The target was thioredoxin from Calditrichota: MEKSNEIFEKINSSALLVAYFSHAECNICKVLRPKVKELVSNYPDVDFLYIDIYENPVLRGQMLVFAVPTIIFFINGREVKRFNRHISIQDITELLNRISGE

The starting binder was a nanobody, numbered sequentially along its chain: QVQLVESGGGSVQAGGSLRLSCAASGNTKSINIMGWFRQGPGKEREGVASIRLSYGTTYYTDSVKGRFTISQDNAKNTIYLQMNSLKPEDTAMYFCAGDDSITDRILKPSSYEYWGRGTQVTVSS

Backbone model:
């Protein structure tokens, strides 16, 4: 299966998914990525997917990702929230708690 | 975190077979690609065979096509490398790797965050 189709199908088939948009040369992304991954790992119902914007220009364009890091929350493939510019671990945590229903 | 543990390495004569295993543990639900890499004496680490786990799409370096087969057991979070018709040039330390991205660069070491310690494969002539 083509990579871009596989990514779209992962997003569409996951009940809850956090997409982390980045690239290898983003120093802020390197610091934030492990924090977000660890946070999401505490929620067994939530999938995490790392997306390199240079490897995935179609996805970058379709999701309108103009800056990194950008974190997008999906519920059954539908974008429900986007974080960029002022990314807060506390805000992400509050959203995860609300979505996960605990 | 993710831990990867390889097993199945050893010594074999040319033409022989070995089967490597790599078991993943920890936060494995986020692992989307896994692969086998190898490093011979004085050489850079190179991709051997890799798999995108969701649909089982496999990739092989040209020198092992038709001889090596990568496979997965989703229930055990384990991948395998069946190595047939082994040659002395296959002698190397074999590493298991994994990552949470989905990429076409699945045979590049730089695509992988998680690494095992490696298992030695030695093929004598």
């Amino acid at each position: 299966m083509e990579k871009s189709n596989e990514i779209f199908e992962k997003i569409n088939s996951s009940a809850l998914l956090v997409a982390y948009f980045s690239h290898a040369e983003c120093n802020i992304c390197k610091v934030l990525r492990p924090k977000v991954k660890e946070l999401v790992s505490n929620y067994p119902d939530v999938d995490f997917l790392y997306i390199d914007i240079y490897e995935n220009p179609v996805l970058r364009g379709q999701m309108l990702v103009f800056a990194v890091p950008t974190i997008i929350f999906f519920i059954n493939g539908r974008e429900v929230k986007r974080f960029n510019r002022h990314i807060s671990i506390q805000d992400i945590t509050e959203l995860l708690n609300r979505i996960s229903g605990e | 975190q993710v831990q990867l543990v390889e097993s199945g390495g050893g010594s074999v004569q040319a033409g022989g077979s070995l089967r490597l295993s790599c078991a993943a543990s920890g936060n494995t639900k986020s692992i989307n690609i896994m692969g086998w890499f190898r490093q011979g004496p004085g050489k850079e680490r190179e991709g051997v065979a890799s798999i995108r786990l969701s649909y089982g799409t496999t990739y092989y370096t040209d020198s092992v096509k038709g001889r090596f087969t990568i496979s997965q057991d989703n229930a055990k979070n384990t991948i395998y490398l069946q190595m047939n018709s082994l040659k002395p040039e296959d002698t190397a330390m074999y590493f298991c790797a994994g990552d949470d991205s989905i990429t076409d660069r699945i045979l590049k070491p730089s695509s992988y965050e998680y690494w095992g310690r490696g298992t030695q494969v030695t093929v004598s002539s």

All structures and binding effects described here were inferred by computation rather than observed.

When Ser54 to His was introduced into CDR2 of the starting design, the first template, predicted binding was essentially unchanged. Serine had only grazed the target's Glu6, whereas the histidine ring rested against it. The closer contact brought no evident gain, and Ser54 stayed.

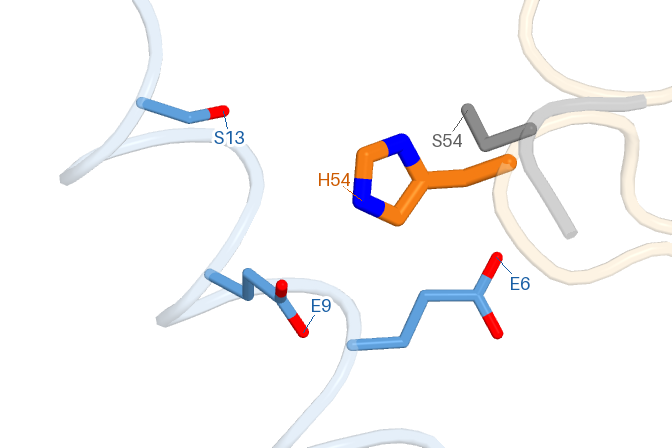
Ser54 to His near the target's Glu6, Glu9 and Ser13, with the old side chain in gray, the new one in orange and target residues in blue. Throughout, dashed lines are the polar contacts of just the one model drawn; some don't hold up in repeat predictions, and the text doesn't count them.

Asp100 to Glu in CDR3 yielded a variant predicted to grip the target about as firmly as the template. Both acids formed salt bridges with the target's Arg33 and Lys37 and lay against Lys37 and Phe48, so the extra length seemed tolerable. The binder's Ser30 gained a hydrogen bond to the target's Phe48 backbone, but the template kept Asp100.

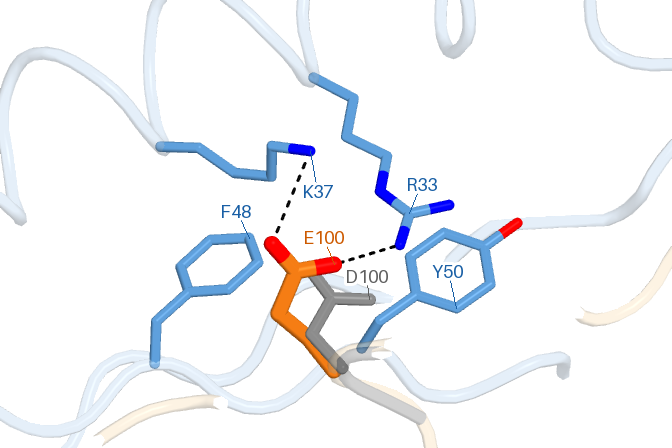
Asp100 to Glu with the target's Arg33, Lys37, Phe48 and Tyr50.

Predicted binding after Asn32 to Asp in CDR1 was worse than the template's. Asparagine had hydrogen-bonded to the target's Lys10. An acid might seem a natural partner for lysine, but the variant could not be placed reliably on the target, leaving the loss unexplained. Asn32 was retained.

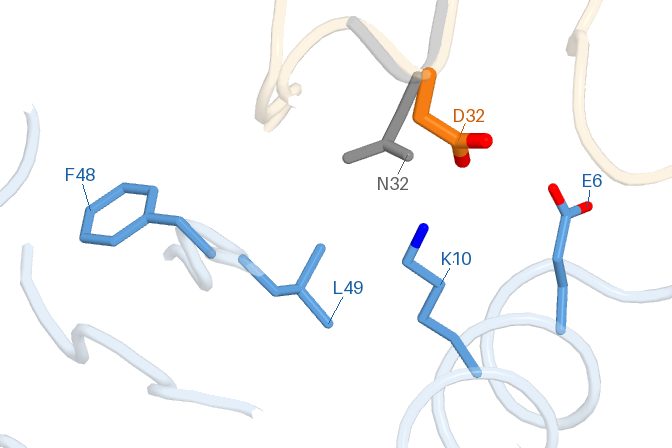
Asn32 to Asp, laid onto the earlier design's pose, with the target's Glu6, Lys10, Phe48 and Leu49.

Next, Lys29 to Arg was examined in CDR1. Predicted binding was enhanced by it. Lysine had simply leaned on the target's Pro44. Arginine also touched Asp45 and Asp47, hydrogen-bonded to the Pro44 backbone and formed a salt bridge with Asp47. Its broad guanidinium group probably bridged backbone and acid more easily, outweighing the loss of the bond from the binder's Asn32 to the target's Lys10. This variant became the template.

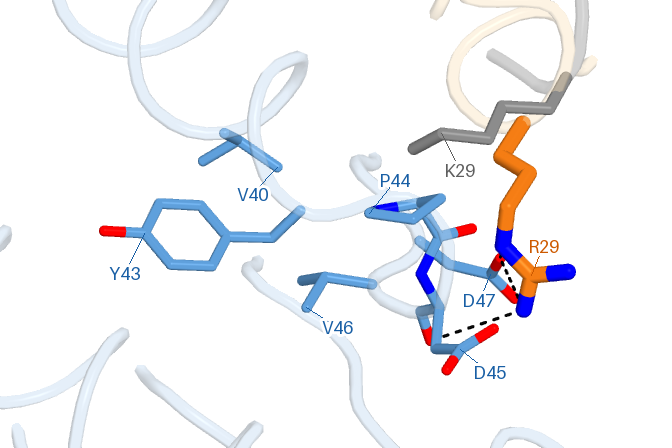
Lys29 to Arg with the target's Pro44, Asp45, Val46 and Asp47.

When Tyr55 to Asn was put into the binder's CDR2, predicted affinity fell sharply. Tyrosine had covered the target's Met1, Glu6 and Glu9 and hydrogen-bonded to Glu9. No dependable pose emerged for the variant, but the much smaller asparagine presumably could not span that surface. Tyr55 stayed.

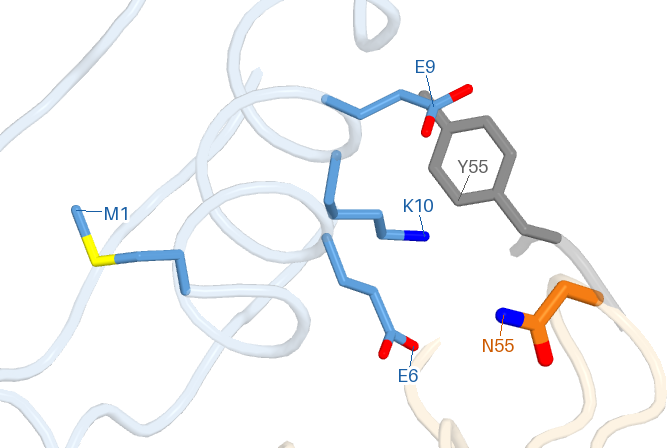
Tyr55 to Asn with the target's Met1, Glu6, Glu9 and Lys10.

When Ile102 to Leu was introduced into CDR3, modelled binding was weakened. Isoleucine had nestled against the target's hydrophobic Ile7 and Leu49, while leucine's placement was uncertain. The two side chains share a size but branch at different carbons, which suggested that shape mattered here as well as hydrophobicity. The swap was dropped.

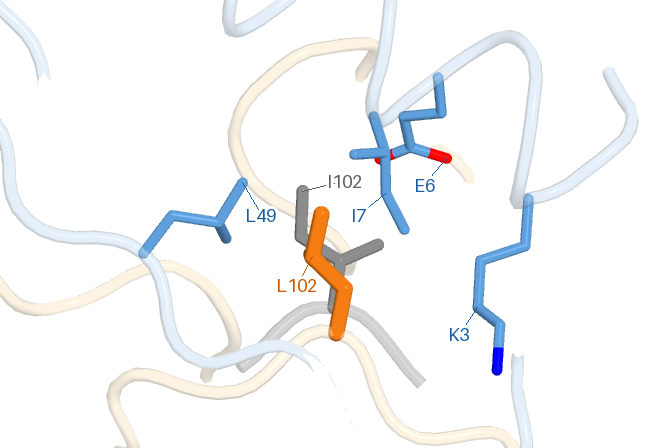
Ile102 to Leu with the target's Lys3, Glu6, Ile7 and Leu49.

Asn27 to Leu in CDR1 yielded a variant expected to hold the target less firmly than the template. Both residues touched the target's Ser41. Elsewhere, a hydrogen bond to the target's Phe48 backbone passed from the binder's Asn32 to its Ser30, and its Ser54 met the target's Glu6. These shifts gave no clear explanation, though leucine may have suited a polar neighbor less well. Asn27 was kept.

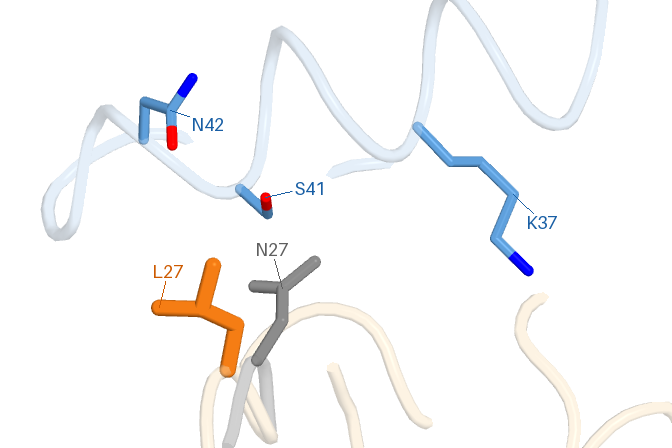
Asn27 to Leu with the target's Lys37, Ser41 and Asn42.

Computed binding after Arg52 to Asp in CDR2 was far worse than the template's. Arginine had lain along the target's Lys3 and Glu6, forming a salt bridge with Glu6. The variant had no trustworthy pose, but a short acid would give up that reach and might repel Glu6. Arg52 remained.

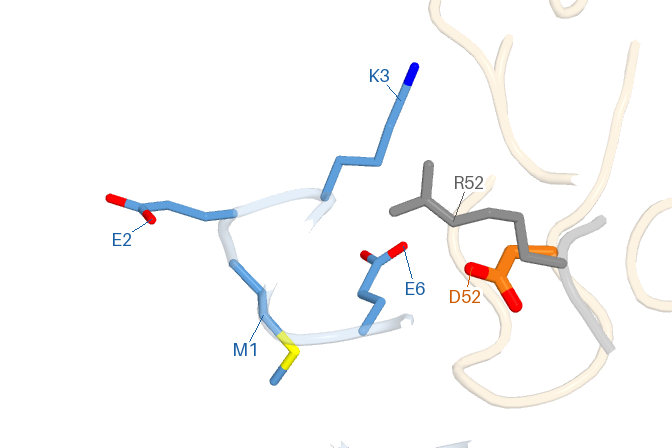
Arg52 to Asp with the target's Met1, Glu2, Lys3 and Glu6.

Glu113 to Tyr was then examined in CDR3. Predicted binding was greatly enhanced by it. Glutamate had formed a salt bridge with the target's Lys37, and tyrosine instead lay against that residue. Lysine has a long hydrocarbon stem, and covering it with a ring may have been worth more than another charge pair, since the binder's Asp100 already supplied one.

Other contacts shifted too. The binder's Ser30 took over the bond to the target's Phe48 backbone from Asn32, and its Tyr55 drew back from the target's Glu9. Its Asp104 traded a salt bridge with the target's Lys3 for a backbone hydrogen bond to Glu55, bringing those acids close together. The variant became the template.

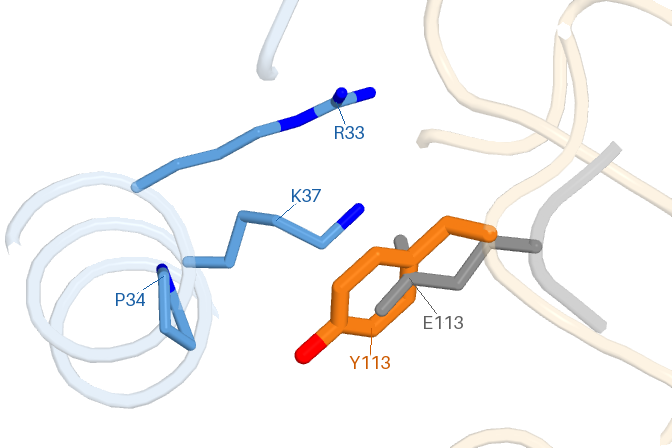
Glu113 to Tyr with the target's Arg33, Pro34 and Lys37.

When Thr103 to Arg was put into CDR3, predicted affinity rose. Threonine had hydrogen-bonded to the target's Glu55. Arginine formed a salt bridge with it and lay against the target's Tyr50, apparently enough to offset coming near the positive Arg33. The binder's Asp104 lost both its bond to Glu55 and the unfavorable closeness of their charges, and its Arg105 no longer rested on Glu55. Arg103 joined the template.

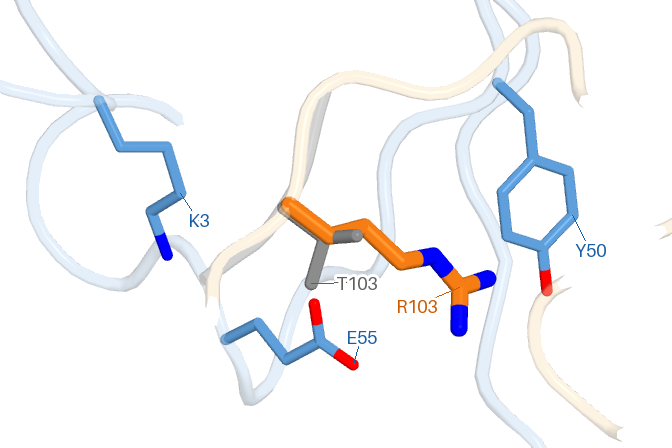
Thr103 to Arg with the target's Lys3, Tyr50 and Glu55.

When Tyr113 to Lys was introduced into the template's CDR3, predicted binding was severely weakened. The ring that had rested on the target's Lys37 was gone, and the variant could not be positioned with confidence. A positive charge beside Lys37 would plausibly be repelled, unlike either glutamate or tyrosine. Tyr113 stayed.

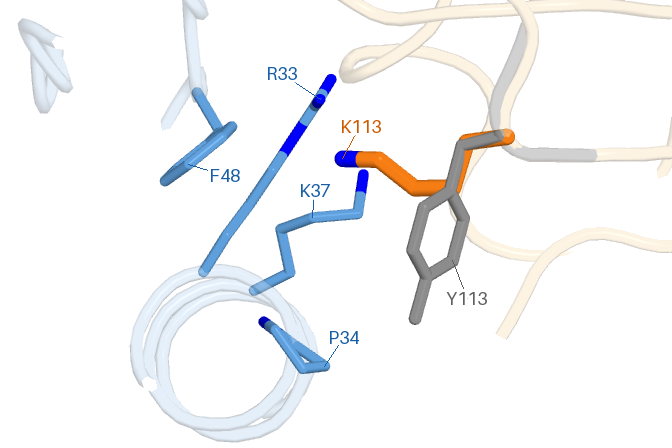
Tyr113 to Lys, laid onto the earlier design's pose, with the target's Arg33, Pro34, Lys37 and Phe48.

Ser101 to Met in CDR3 yielded a variant predicted to grip far less firmly than the template. Serine had sat against the target's Tyr50, next to the binder's Asp100 and Ile102. With no reliable pose for methionine, crowding in this closely fitted stretch was only a plausible guess. Ser101 was retained.

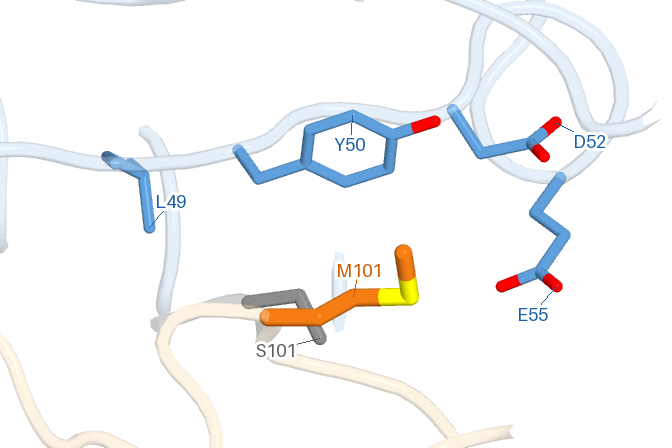
Ser101 to Met with the target's Leu49, Tyr50, Asp52 and Glu55.

Modelled binding after Tyr55 to His in CDR2 was far below the template's. Histidine touched the target's Met1 and Glu6, just as tyrosine had. The binder gained a hydrogen bond from Ser54 to the target's Glu6 and a contact from Tyr113 to Pro34. However, its Arg29 left the target's Asp45, and its Ile102 left Lys10. These changes did not readily account for so large a drop, although both histidine and asparagine pointed to a need for tyrosine's larger surface. The swap was discarded.

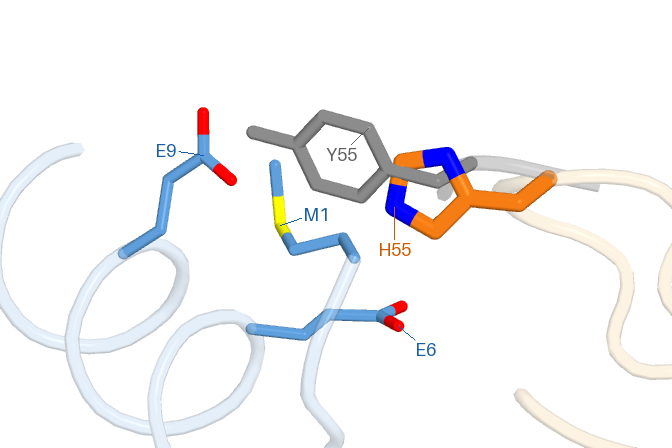
Tyr55 to His with the target's Met1, Glu6 and Glu9.

Arg103 to Asp was examined next, in CDR3. Predicted binding was greatly diminished by it. Arginine's salt bridge with the target's Glu55 and its contact with Tyr50 gave way to an uncertain pose. Neutral threonine had served here and positive arginine had done better, so an acid probably repelled Glu55. Arg103 was kept.

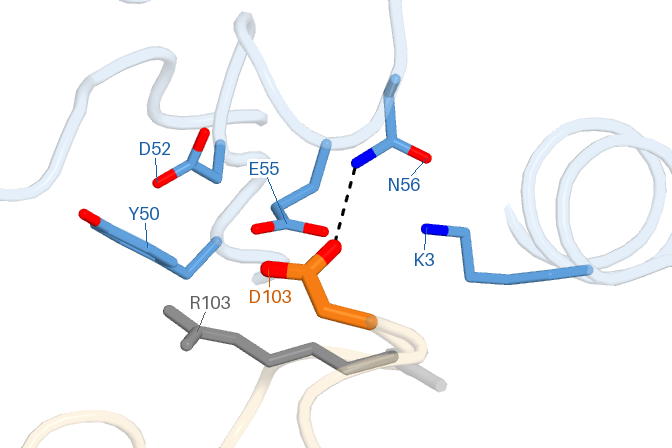
Arg103 to Asp with the target's Tyr50, Asp52, Glu55 and Asn56.

When Tyr113 to Pro was put into CDR3, expected affinity fell steeply. Tyrosine had lain against the target's Lys37, but no convincing arrangement was found with proline. It offered neither a broad aromatic face nor glutamate's complementary charge, and its rigid backbone may have distorted the loop. The template kept Tyr113.

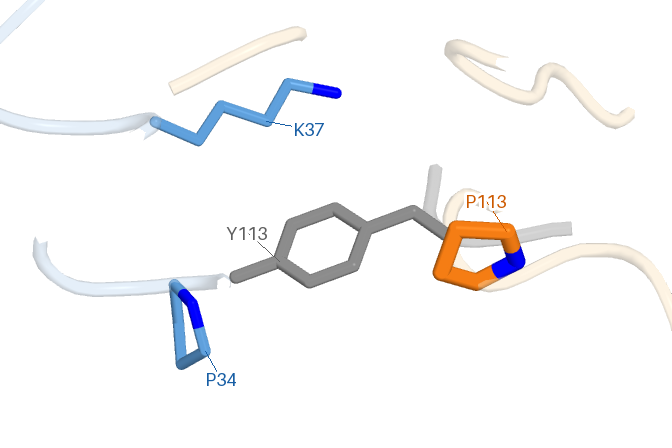
Tyr113 to Pro with the target's Pro34 and Lys37.

When Ser30 to Tyr was introduced into CDR1, computed binding was much weakened. Serine had touched the target's Phe48 and hydrogen-bonded to its backbone. Tyrosine bonded instead to the backbone of Val40 and Ser41, touching those residues, Asp47 and Phe48. The binder's Asp104 regained its salt bridge with the target's Lys3, while its Arg29 and Ile102 lost touch with Asp45 and Lys10, respectively. Despite its wider contact, the bulky ring may have unsettled the fit nearby. Ser30 stayed.

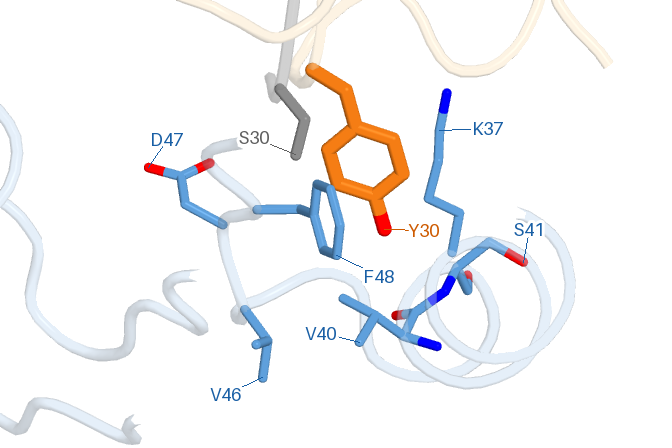
Ser30 to Tyr with the target's Val40, Ser41, Asp47 and Phe48.

Arg52 to Phe in CDR2 yielded a variant predicted to hold the target far less firmly than the template. Arginine had lain along the target's Lys3 and Glu6, with a salt bridge to Glu6 and a hydrogen bond to the Met1 backbone. The variant's pose was unresolved, but phenylalanine's side chain could make neither bond. Together with the aspartate result, this suggested that bulk could not substitute for a long, positive hydrogen-bond donor. Arg52 was retained.

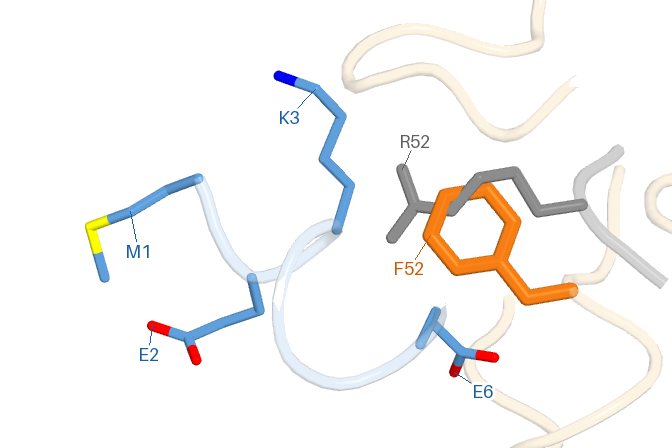
Arg52 to Phe with the target's Met1, Glu2, Lys3 and Glu6.

The best design overall carried Lys29 to Arg, Thr103 to Arg and Glu113 to Tyr. It was predicted to bind far better than the starting design, with moderate confidence in its modelled interface.

Its sequence was: QVQLVESGGGSVQAGGSLRLSCAASGNTRSINIMGWFRQGPGKEREGVASIRLSYGTTYYTDSVKGRFTISQDNAKNTIYLQMNSLKPEDTAMYFCAGDDSIRDRILKPSSYYYWGRGTQVTVSS

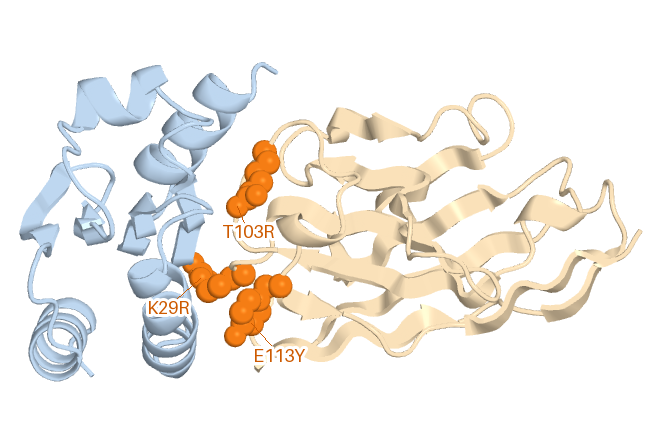
The final complex, with the target in pale blue, the binder in pale orange and side chains differing from the start as orange spheres.

Against this target, the predictions favored arginines facing acidic residues: binder position 29 at Asp47, position 52 at Glu6 and position 103 at Glu55. The target's basic Arg33 and Lys37 suited an acid at binder position 100, either aspartate or glutamate, supported in the final model by the binder's Asp99 and Tyr114. Tyrosine was preferred at binder position 113, against Lys37, and at position 55, over the target's Met1 and Glu6. The target's Ile7 and Leu49 suited isoleucine at position 102, while small serines at positions 30 and 101 fitted against its Phe48 and Tyr50.

The predictions disfavored acids at binder positions 32, 52 and 103, phenylalanine at 52, lysine or proline at 113, smaller side chains at 55, bulky ones at 30 and 101, and leucine at 27 or 102. Added contact alone did not ensure better predicted binding, and the favored side chains appeared to match both the chemistry and the space the target offered.